The target is a Knr4/Smi1-like domain-containing protein from Pseudomonas.

Target sequence: MSMYLDYQNAKGKGSLIDRMIPISPNDEAAIRALYPAIPADYIDFLLTVGAGEIGDAAFELYSGPVEPEEIYGDSDGVENVLLIGDDLQGYNVGYDIDTWNVVEIDPTNRRTRKVASNFESFIRALVTTYS

Starting nanobody, numbered sequentially along the chain: QVQLVESGGGLVQAGGSLRLSCAASGFTTWSSFTRWYRQAPGKEREWVAAISDRDDMQYYADSVKGRFTISRDNAKNTVYLQMNSLKPEDTAVYYCNVFNGKRSEFAKFYWGQGTQVTVSA

Structure prediction before any mutation:
């Protein structure tokens, strides 16, 4: 059973998540093949609520994890990070793959700061703050 | 297949203006944000501005607010970065990027080749 039934029920009713687009089972399979340890609460959200723009929160959740090289051109200082979105202000959000904590990456020095212990806590705080 | 082509870079004196273009093709209906980044020699790539594909909401780094304007022409499938009041510290290669996933693949970022902007003192 999805841990996001409340969001699924709110979708289409003027919520911040209305524009999010669920990933497909094929997308899920591809993610799990590349990252077997990827947390289930993150995948549940992508499958059942979706990816993309989170309304007035000014945040884009990617439809899957992104290697730092894809965004930064290299992985210097962020070798242990897997990116999952950004705040449209230059800060990425990602996973620390050693702990699976959610971290924010400062774009000026690539230092990480823990912002949540898991994806569910992160995403619920974000949606609550801008509701 | 998604392709991005930047243009409009060049040499300009401080205080001048340039307009960069990012022409896009091959996009799906999955919306994302089009972003501009820049990278100066010996420095890390930094985010500059973003525009939402759906509602044209615009976002800027503090270092460029009030001087740069991002905009979109949907008929031409092109995003622009109007750069006014240019400073020597704006010298960099400017890249546009789009986050857009295919339905059967997880997320990908697509980058252009970059366009050089050089601002002389």
């Amino acid at each position: 059973m999805s841990m996001y039934l409340d969001y699924q029920n709110a979708k289409g009713k003027g919520s911040l998540i209305d524009r999010m687009i669920p990933i497909s089972p094929n997308d899920e399979a591809a993610i799990r093949a590349l990252y077997p340890a990827i947390p289930a609460d993150y995948i549940d959200f992508l499958l059942t609520v979706g990816a993309g723009e989170i309304g007035d929160a000014a945040f884009e959740l990617y439809s899957g994890p992104v290697e730092p090289e894809e965004i930064y051109g290299d992985s210097d200082g962020v070798e242990n990070v897997l990116l999952i979105g950004d705040d449209l202000q230059g800060y990425n959000v990602g996973y620390d793959i050693d702990t699976w904590n959610v971290v924010e990456i400062d774009p000026t020095n690539r230092r990480t700061r823990k912002v949540a212990s898991n994806f569910e806590s992160f995403i619920r705080a974000l949606v609550t703050t801008y509701s | 297949q998604v392709q991005l082509v930047e243009s409009g870079g060049g040499l300009v004196q401080a205080g001048g203006s340039l307009r960069l273009s990012c022409a896009a093709s091959g996009f799906t209906t999955w919306s994302s944000f089009t972003r501009w980044y820049r990278q100066a020699p010996g420095k890390e790539r930094e985010w500059v501005a973003a525009i939402s594909d759906r509602d044209d909401m615009q976002y800027y780094a503090d270092s460029v607010k009030g001087r740069f304007t991002i905009s979109r022409d949907n008929a031409k499938n092109t995003v622009y970065l109007q750069m006014n009041s240019l400073k020597p510290e704006d010298t960099a290669v400017y890249y546009c990027n789009v986050f857009n996933g295919k339905r059967s693949e997880f997320a990908k970022f697509y980058w252009g080749q970059g366009t050089q902007v050089t601002v002389s003192a």

All structures and outcomes here are computed rather than measured, reflecting how a structure prediction model judges each interface.

What happens with F99M/A107H, a pair of changes in the binder's CDR3?

The design ranks lower than the starting nanobody, which remains the baseline. Methionine replaces a rigid aromatic ring with a flexible chain, while histidine puts a polar ring where there was only a methyl group. Neither design is placed reliably on the target, so contacts cannot explain the drop, and neither change can be blamed alone.

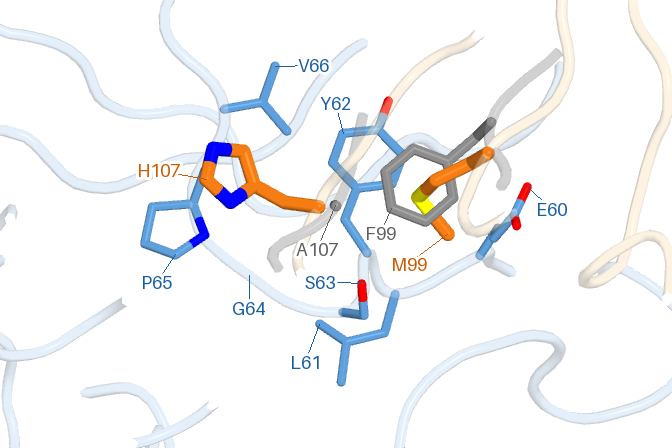
F99M/A107H is shown near target residues E60 to V66, with old side chains in gray, new ones in orange and target residues in blue. Only one of the repeated predictions is pictured each time, with dashes for its possible hydrogen bonds; the text counts only contacts that most of the models share.

How does R54K, in CDR2, compare?

It ranks about level with the baseline and is not kept. Lysine preserves the positive charge but gives up arginine's broad hydrogen-bonding group. With either residue, the nanobody's position on the target is uncertain.

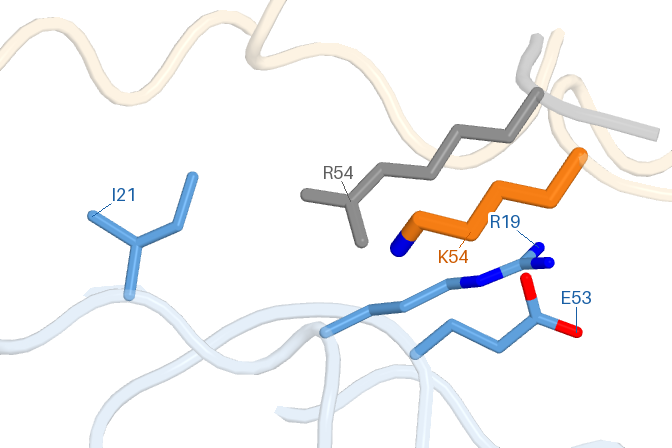
R54K is shown with target residues R19, I21 and E53.

What does F33Y do in CDR1?

The modelled interface deteriorates, so F33 stays. Tyrosine retains the large ring and adds a hydroxyl, which needs extra room and, if buried, a hydrogen-bond partner. Either demand could matter, but there are no dependable contacts to check this against.

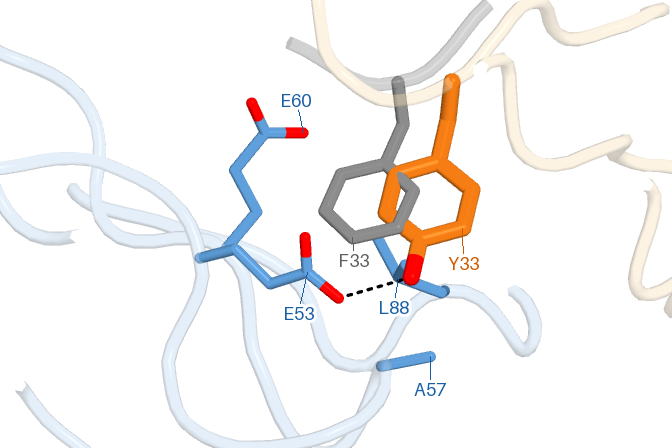
F33Y appears beside target residues E53, A57, E60 and L88.

And R54Y, back in CDR2?

The ranking is essentially unchanged, and arginine remains. This step trades a positive charge for a neutral aromatic side chain, yet the binder finds no settled position before or after.

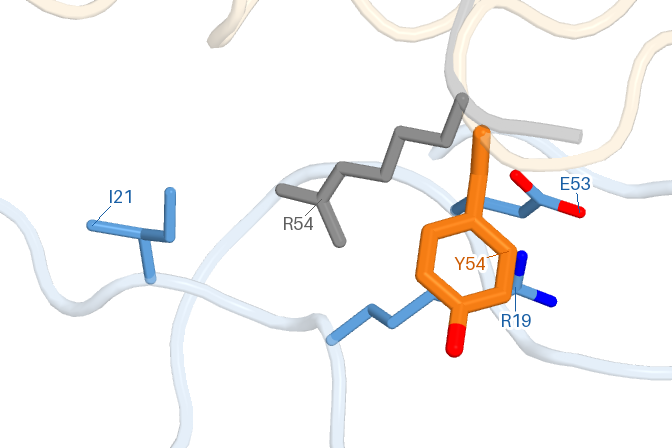
R54Y is drawn with R19, I21 and E53 of the target.

What comes of combining CDR1 and CDR3 changes in R35L/S104Y?

This pair ranks lower and is set aside. Leucine removes a positive charge from CDR1, and tyrosine greatly enlarges a small polar residue in CDR3. Both complexes are too uncertain to show which change is responsible.

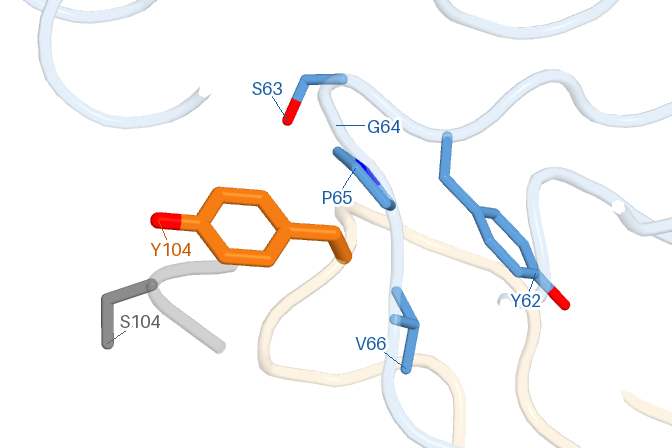
S104Y is shown near target residues Y62 to V66, with the old binder laid onto the new pose.

How does the CDR1 change R35T fare alone?

The modelled interface deteriorates, and the baseline keeps R35. Threonine is polar, but short and uncharged. Both steps that remove this arginine lose ground, which suggests that its charge or reach is useful, although no trustworthy contact yet shows why.

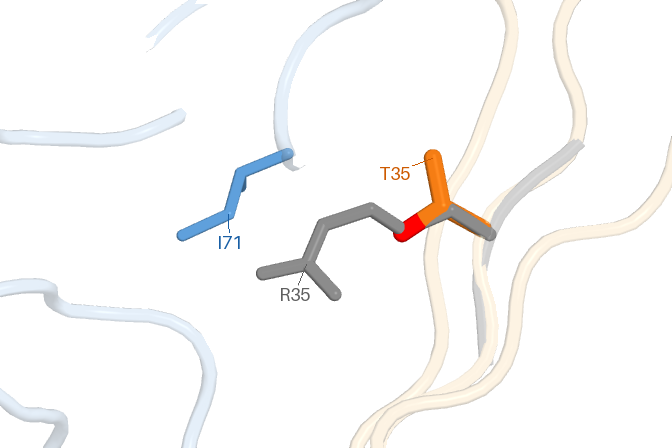
R35T appears with target residue I71, with the old binder superimposed on the new pose.

What about S104A in CDR3?

It makes no appreciable difference to the ranking and is not carried forward. The serine version has no reliable placement, while the alanine, which lacks the hydroxyl, only grazes target D27. So faint a contact would be expected to add little.

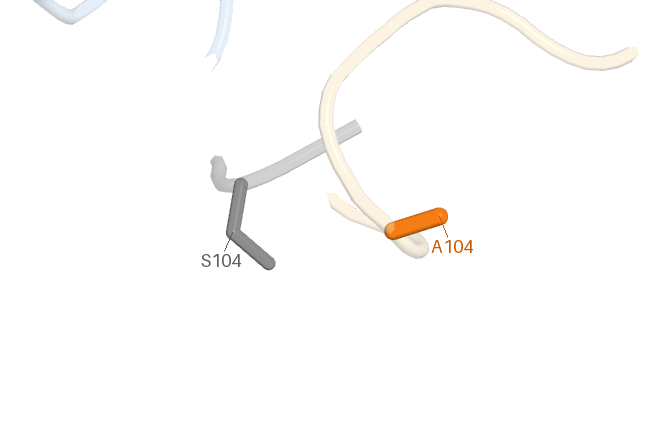
S104A is shown with the old binder laid onto the new pose and no target residue near enough to draw.

What is the effect of R54P/G101W, in CDR2 and CDR3?

The variant ranks below the baseline, and both changes are dropped. Proline restricts the backbone, and tryptophan puts the largest side chain in place of flexible glycine. Either could disturb a loop, but the docking is unresolved in both designs and the cause stays open.

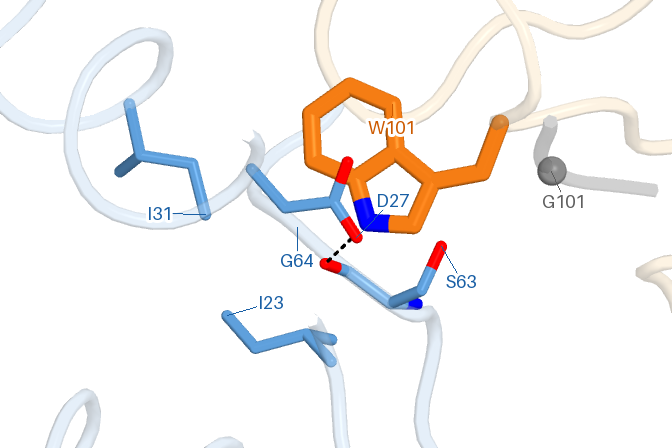
G101W is drawn with target residues I23, D27, I31, S63 and G64.

Where does F99I, in CDR3, leave the design?

It ranks much as before, so F99 stays. Isoleucine keeps the position hydrophobic while replacing the ring with a smaller, branched side chain. Neither version gives a well-defined complex.

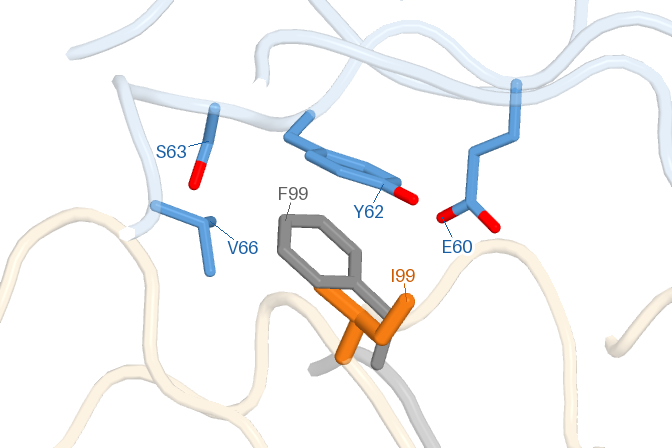
F99I is shown alongside target residues E60, Y62, S63 and V66.

What follows from D55T in CDR2?

The modelled interface neither improves nor deteriorates noticeably, and the starting nanobody is still the baseline. Exchanging a negative charge for a neutral hydroxyl leaves the binder's placement in doubt.

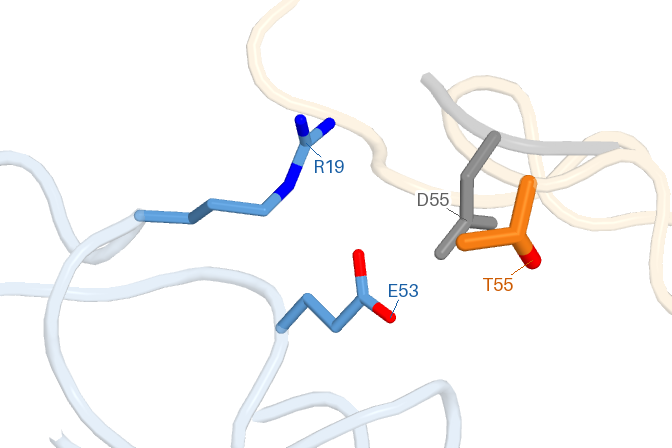
D55T appears with target residues R19 and E53.

How does the design respond to F33S in CDR1?

The modelled interface improves greatly, and this variant becomes the baseline. With phenylalanine, the nanobody has no reliable position; with serine, it settles against the target, and S33 lightly touches target E53, E60 and L88.

Such slight contacts suggest that much of the gain comes from removing the ring. A large aromatic group may obstruct the approach to this acidic patch, whereas a small hydroxyl-bearing side chain can fit beside the carboxylates. That reading also fits the lower ranking of F33Y, which offers a hydroxyl but keeps the bulk.

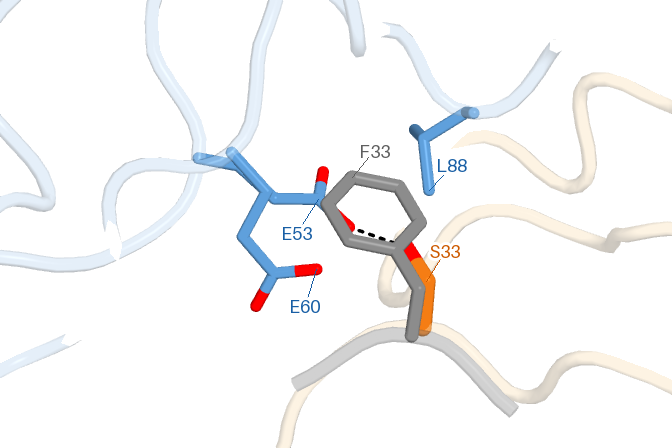
F33S is shown with target residues E53, E60 and L88.

With S33 in place, what does A107Q do in CDR3?

The ranking holds about steady, and A107 is retained. Alanine rests against target S63 and G64, with its backbone hydrogen-bonded to S63, whereas the longer glutamine makes no consistent contact. Elsewhere, binder W30 loses its packing against target I21, and binder D53 comes up against target E53, bringing negative charges together. These shifts look mostly unfavorable, so the contacts do not readily explain the even result.

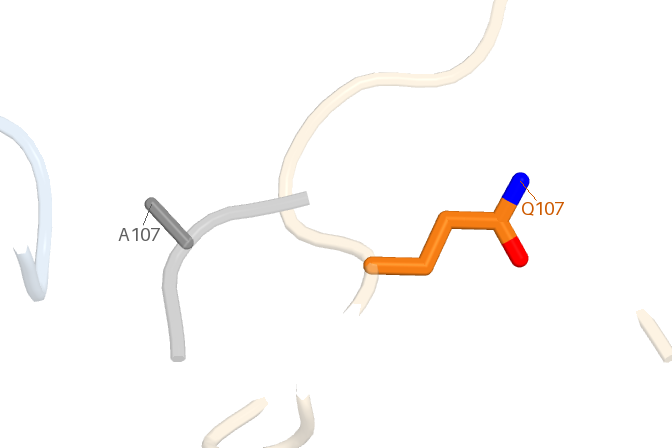
A107Q is shown with the old binder superimposed on the new pose and no target residue within drawing range.

What happens when CDR3 takes F109A?

The design ranks higher, and F109A joins F33S in the baseline. The phenylalanine lies against target Y62, V66 and I71. Alanine gives up that packing and instead forms a hydrogen bond through its backbone to target E70.

Other contacts shift too. The backbone of binder S33 gains a hydrogen bond to target E60, binder R45 bonds to the backbone of target I71, and binder F99 now meets target V66, while binder W30 parts from target I21. Removing the ring plausibly lets the nanobody reseat itself, gaining polar contacts that outweigh the lost packing.

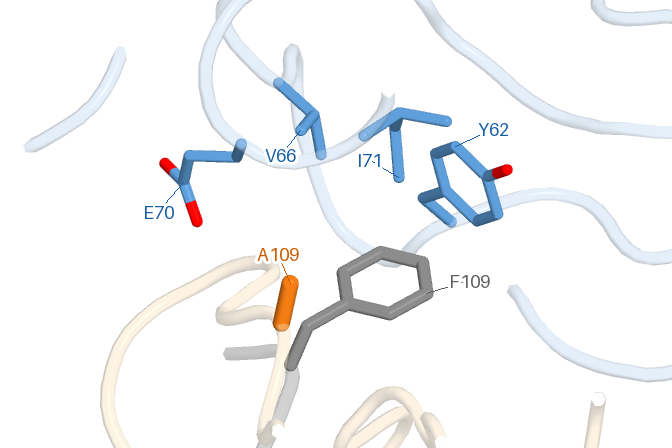
F109A is drawn among target residues Y62, V66, E70 and I71.

How does R54G/F99V, spanning CDR2 and CDR3, turn out?

The modelled interface improves, and both changes are carried forward. Binder R54 presses against target R19, placing positive charges close together. Glycine removes that pairing, and its backbone hydrogen-bonds to target E53. In CDR3, F99 touches target Y62, V66 and I71, while the smaller valine keeps only the contact with Y62.

Binder Y59 gains packing against target A58, as does binder F106 against target Y35. Meanwhile, target A57 loses its contact with binder M57 and its backbone hydrogen bond with binder Y59, and the backbone of binder A107 no longer bonds to target S63.

Relief of charge repulsion is a plausible contributor, but neither change is tested alone. The earlier R54Y also removes the charge and F99I also trims the ring, each with little effect, while R54P/G101W ranks lower. Those variants all carry F33 and lack a settled position, so any benefit may depend on the binder first being seated, or on glycine's flexibility.

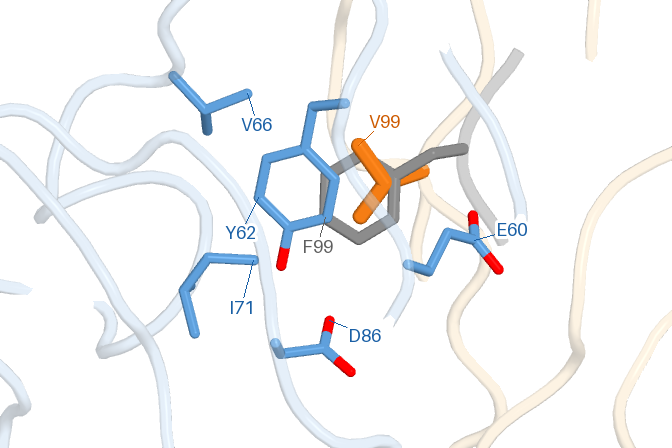
F99V is shown with target residues E60, Y62, V66, I71 and D86.

What does A50E do in CDR2?

It ranks far lower, and the baseline keeps A50. Alanine's methyl group sits against target L88, but with glutamate the nanobody no longer has a dependable placement. The likely reason is that a longer, charged side chain fits poorly against leucine, particularly on a surface that already carries acidic residues such as target D86.

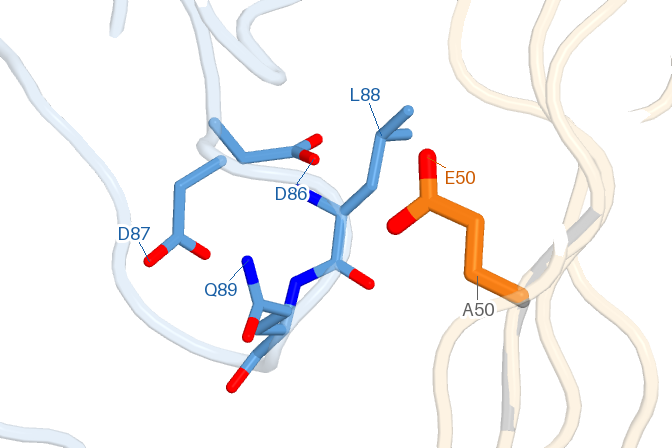
A50E appears with target residues D86, D87, L88 and Q89, with the variant laid onto the earlier design's pose.

Which design comes out best overall?

The nanobody carrying F33S/R54G/F99V/F109A ranks far higher than the start, and its interface is predicted with confidence.

Final sequence: QVQLVESGGGLVQAGGSLRLSCAASGFTTWSSSTRWYRQAPGKEREWVAAISDGDDMQYYADSVKGRFTISRDNAKNTVYLQMNSLKPEDTAVYYCNVVNGKRSEFAKAYWGQGTQVTVSA

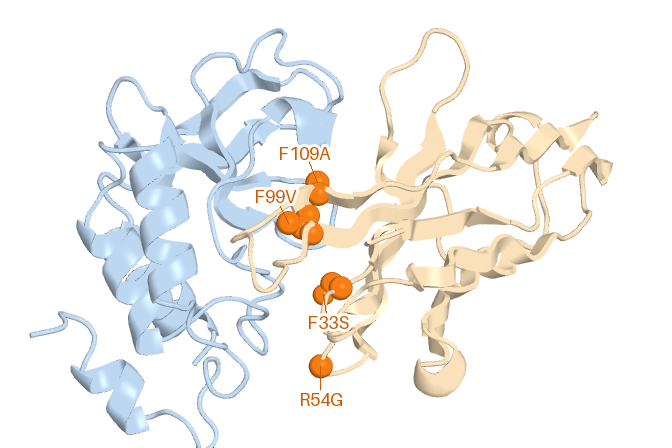
The whole final complex is shown with the target in pale blue, the binder in pale orange and the side chains that differ from the start as orange spheres.

What does this target want from a binder?

The predictions favor small polar residues and a positive charge in CDR1, facing the target's acidic patch. Binder S32 hydrogen-bonds to target E60, S33 bonds to target E53 and E60, and R35 forms salt bridges with target E60 and D86. Binder acids find partners where the target is basic: D53 pairs with target R19, and framework E44 with target R110. Binder D55 remains near the like charge of target D56, a possible weakness that is not tested in the settled complex.

Nonpolar packing complements these bonds. Binder W47, A50 and Y59 gather around target L88, where the small alanine is much preferred to glutamate. In CDR3, the ring of F106 lies among target A30, I31, L34, Y35, G64 and P65, with binder A107 against target S63 and G64 and binder V99 against target Y62. Binder A109 and framework W111 engage the target helix at E70 and I71. The roles of the binder's aromatic residues here rest on modelled contacts alone, since no step alters them.

Overall, the predictions favor keeping those aromatics and R35, with a small polar side chain at binder position 33 and small nonpolar ones at 50 and 109. Glycine at 54 and valine at 99 are supported as a pair. The predictions argue against aromatic bulk at 33 or 109, glutamate at 50 and, more tentatively, a positive charge beside target R19.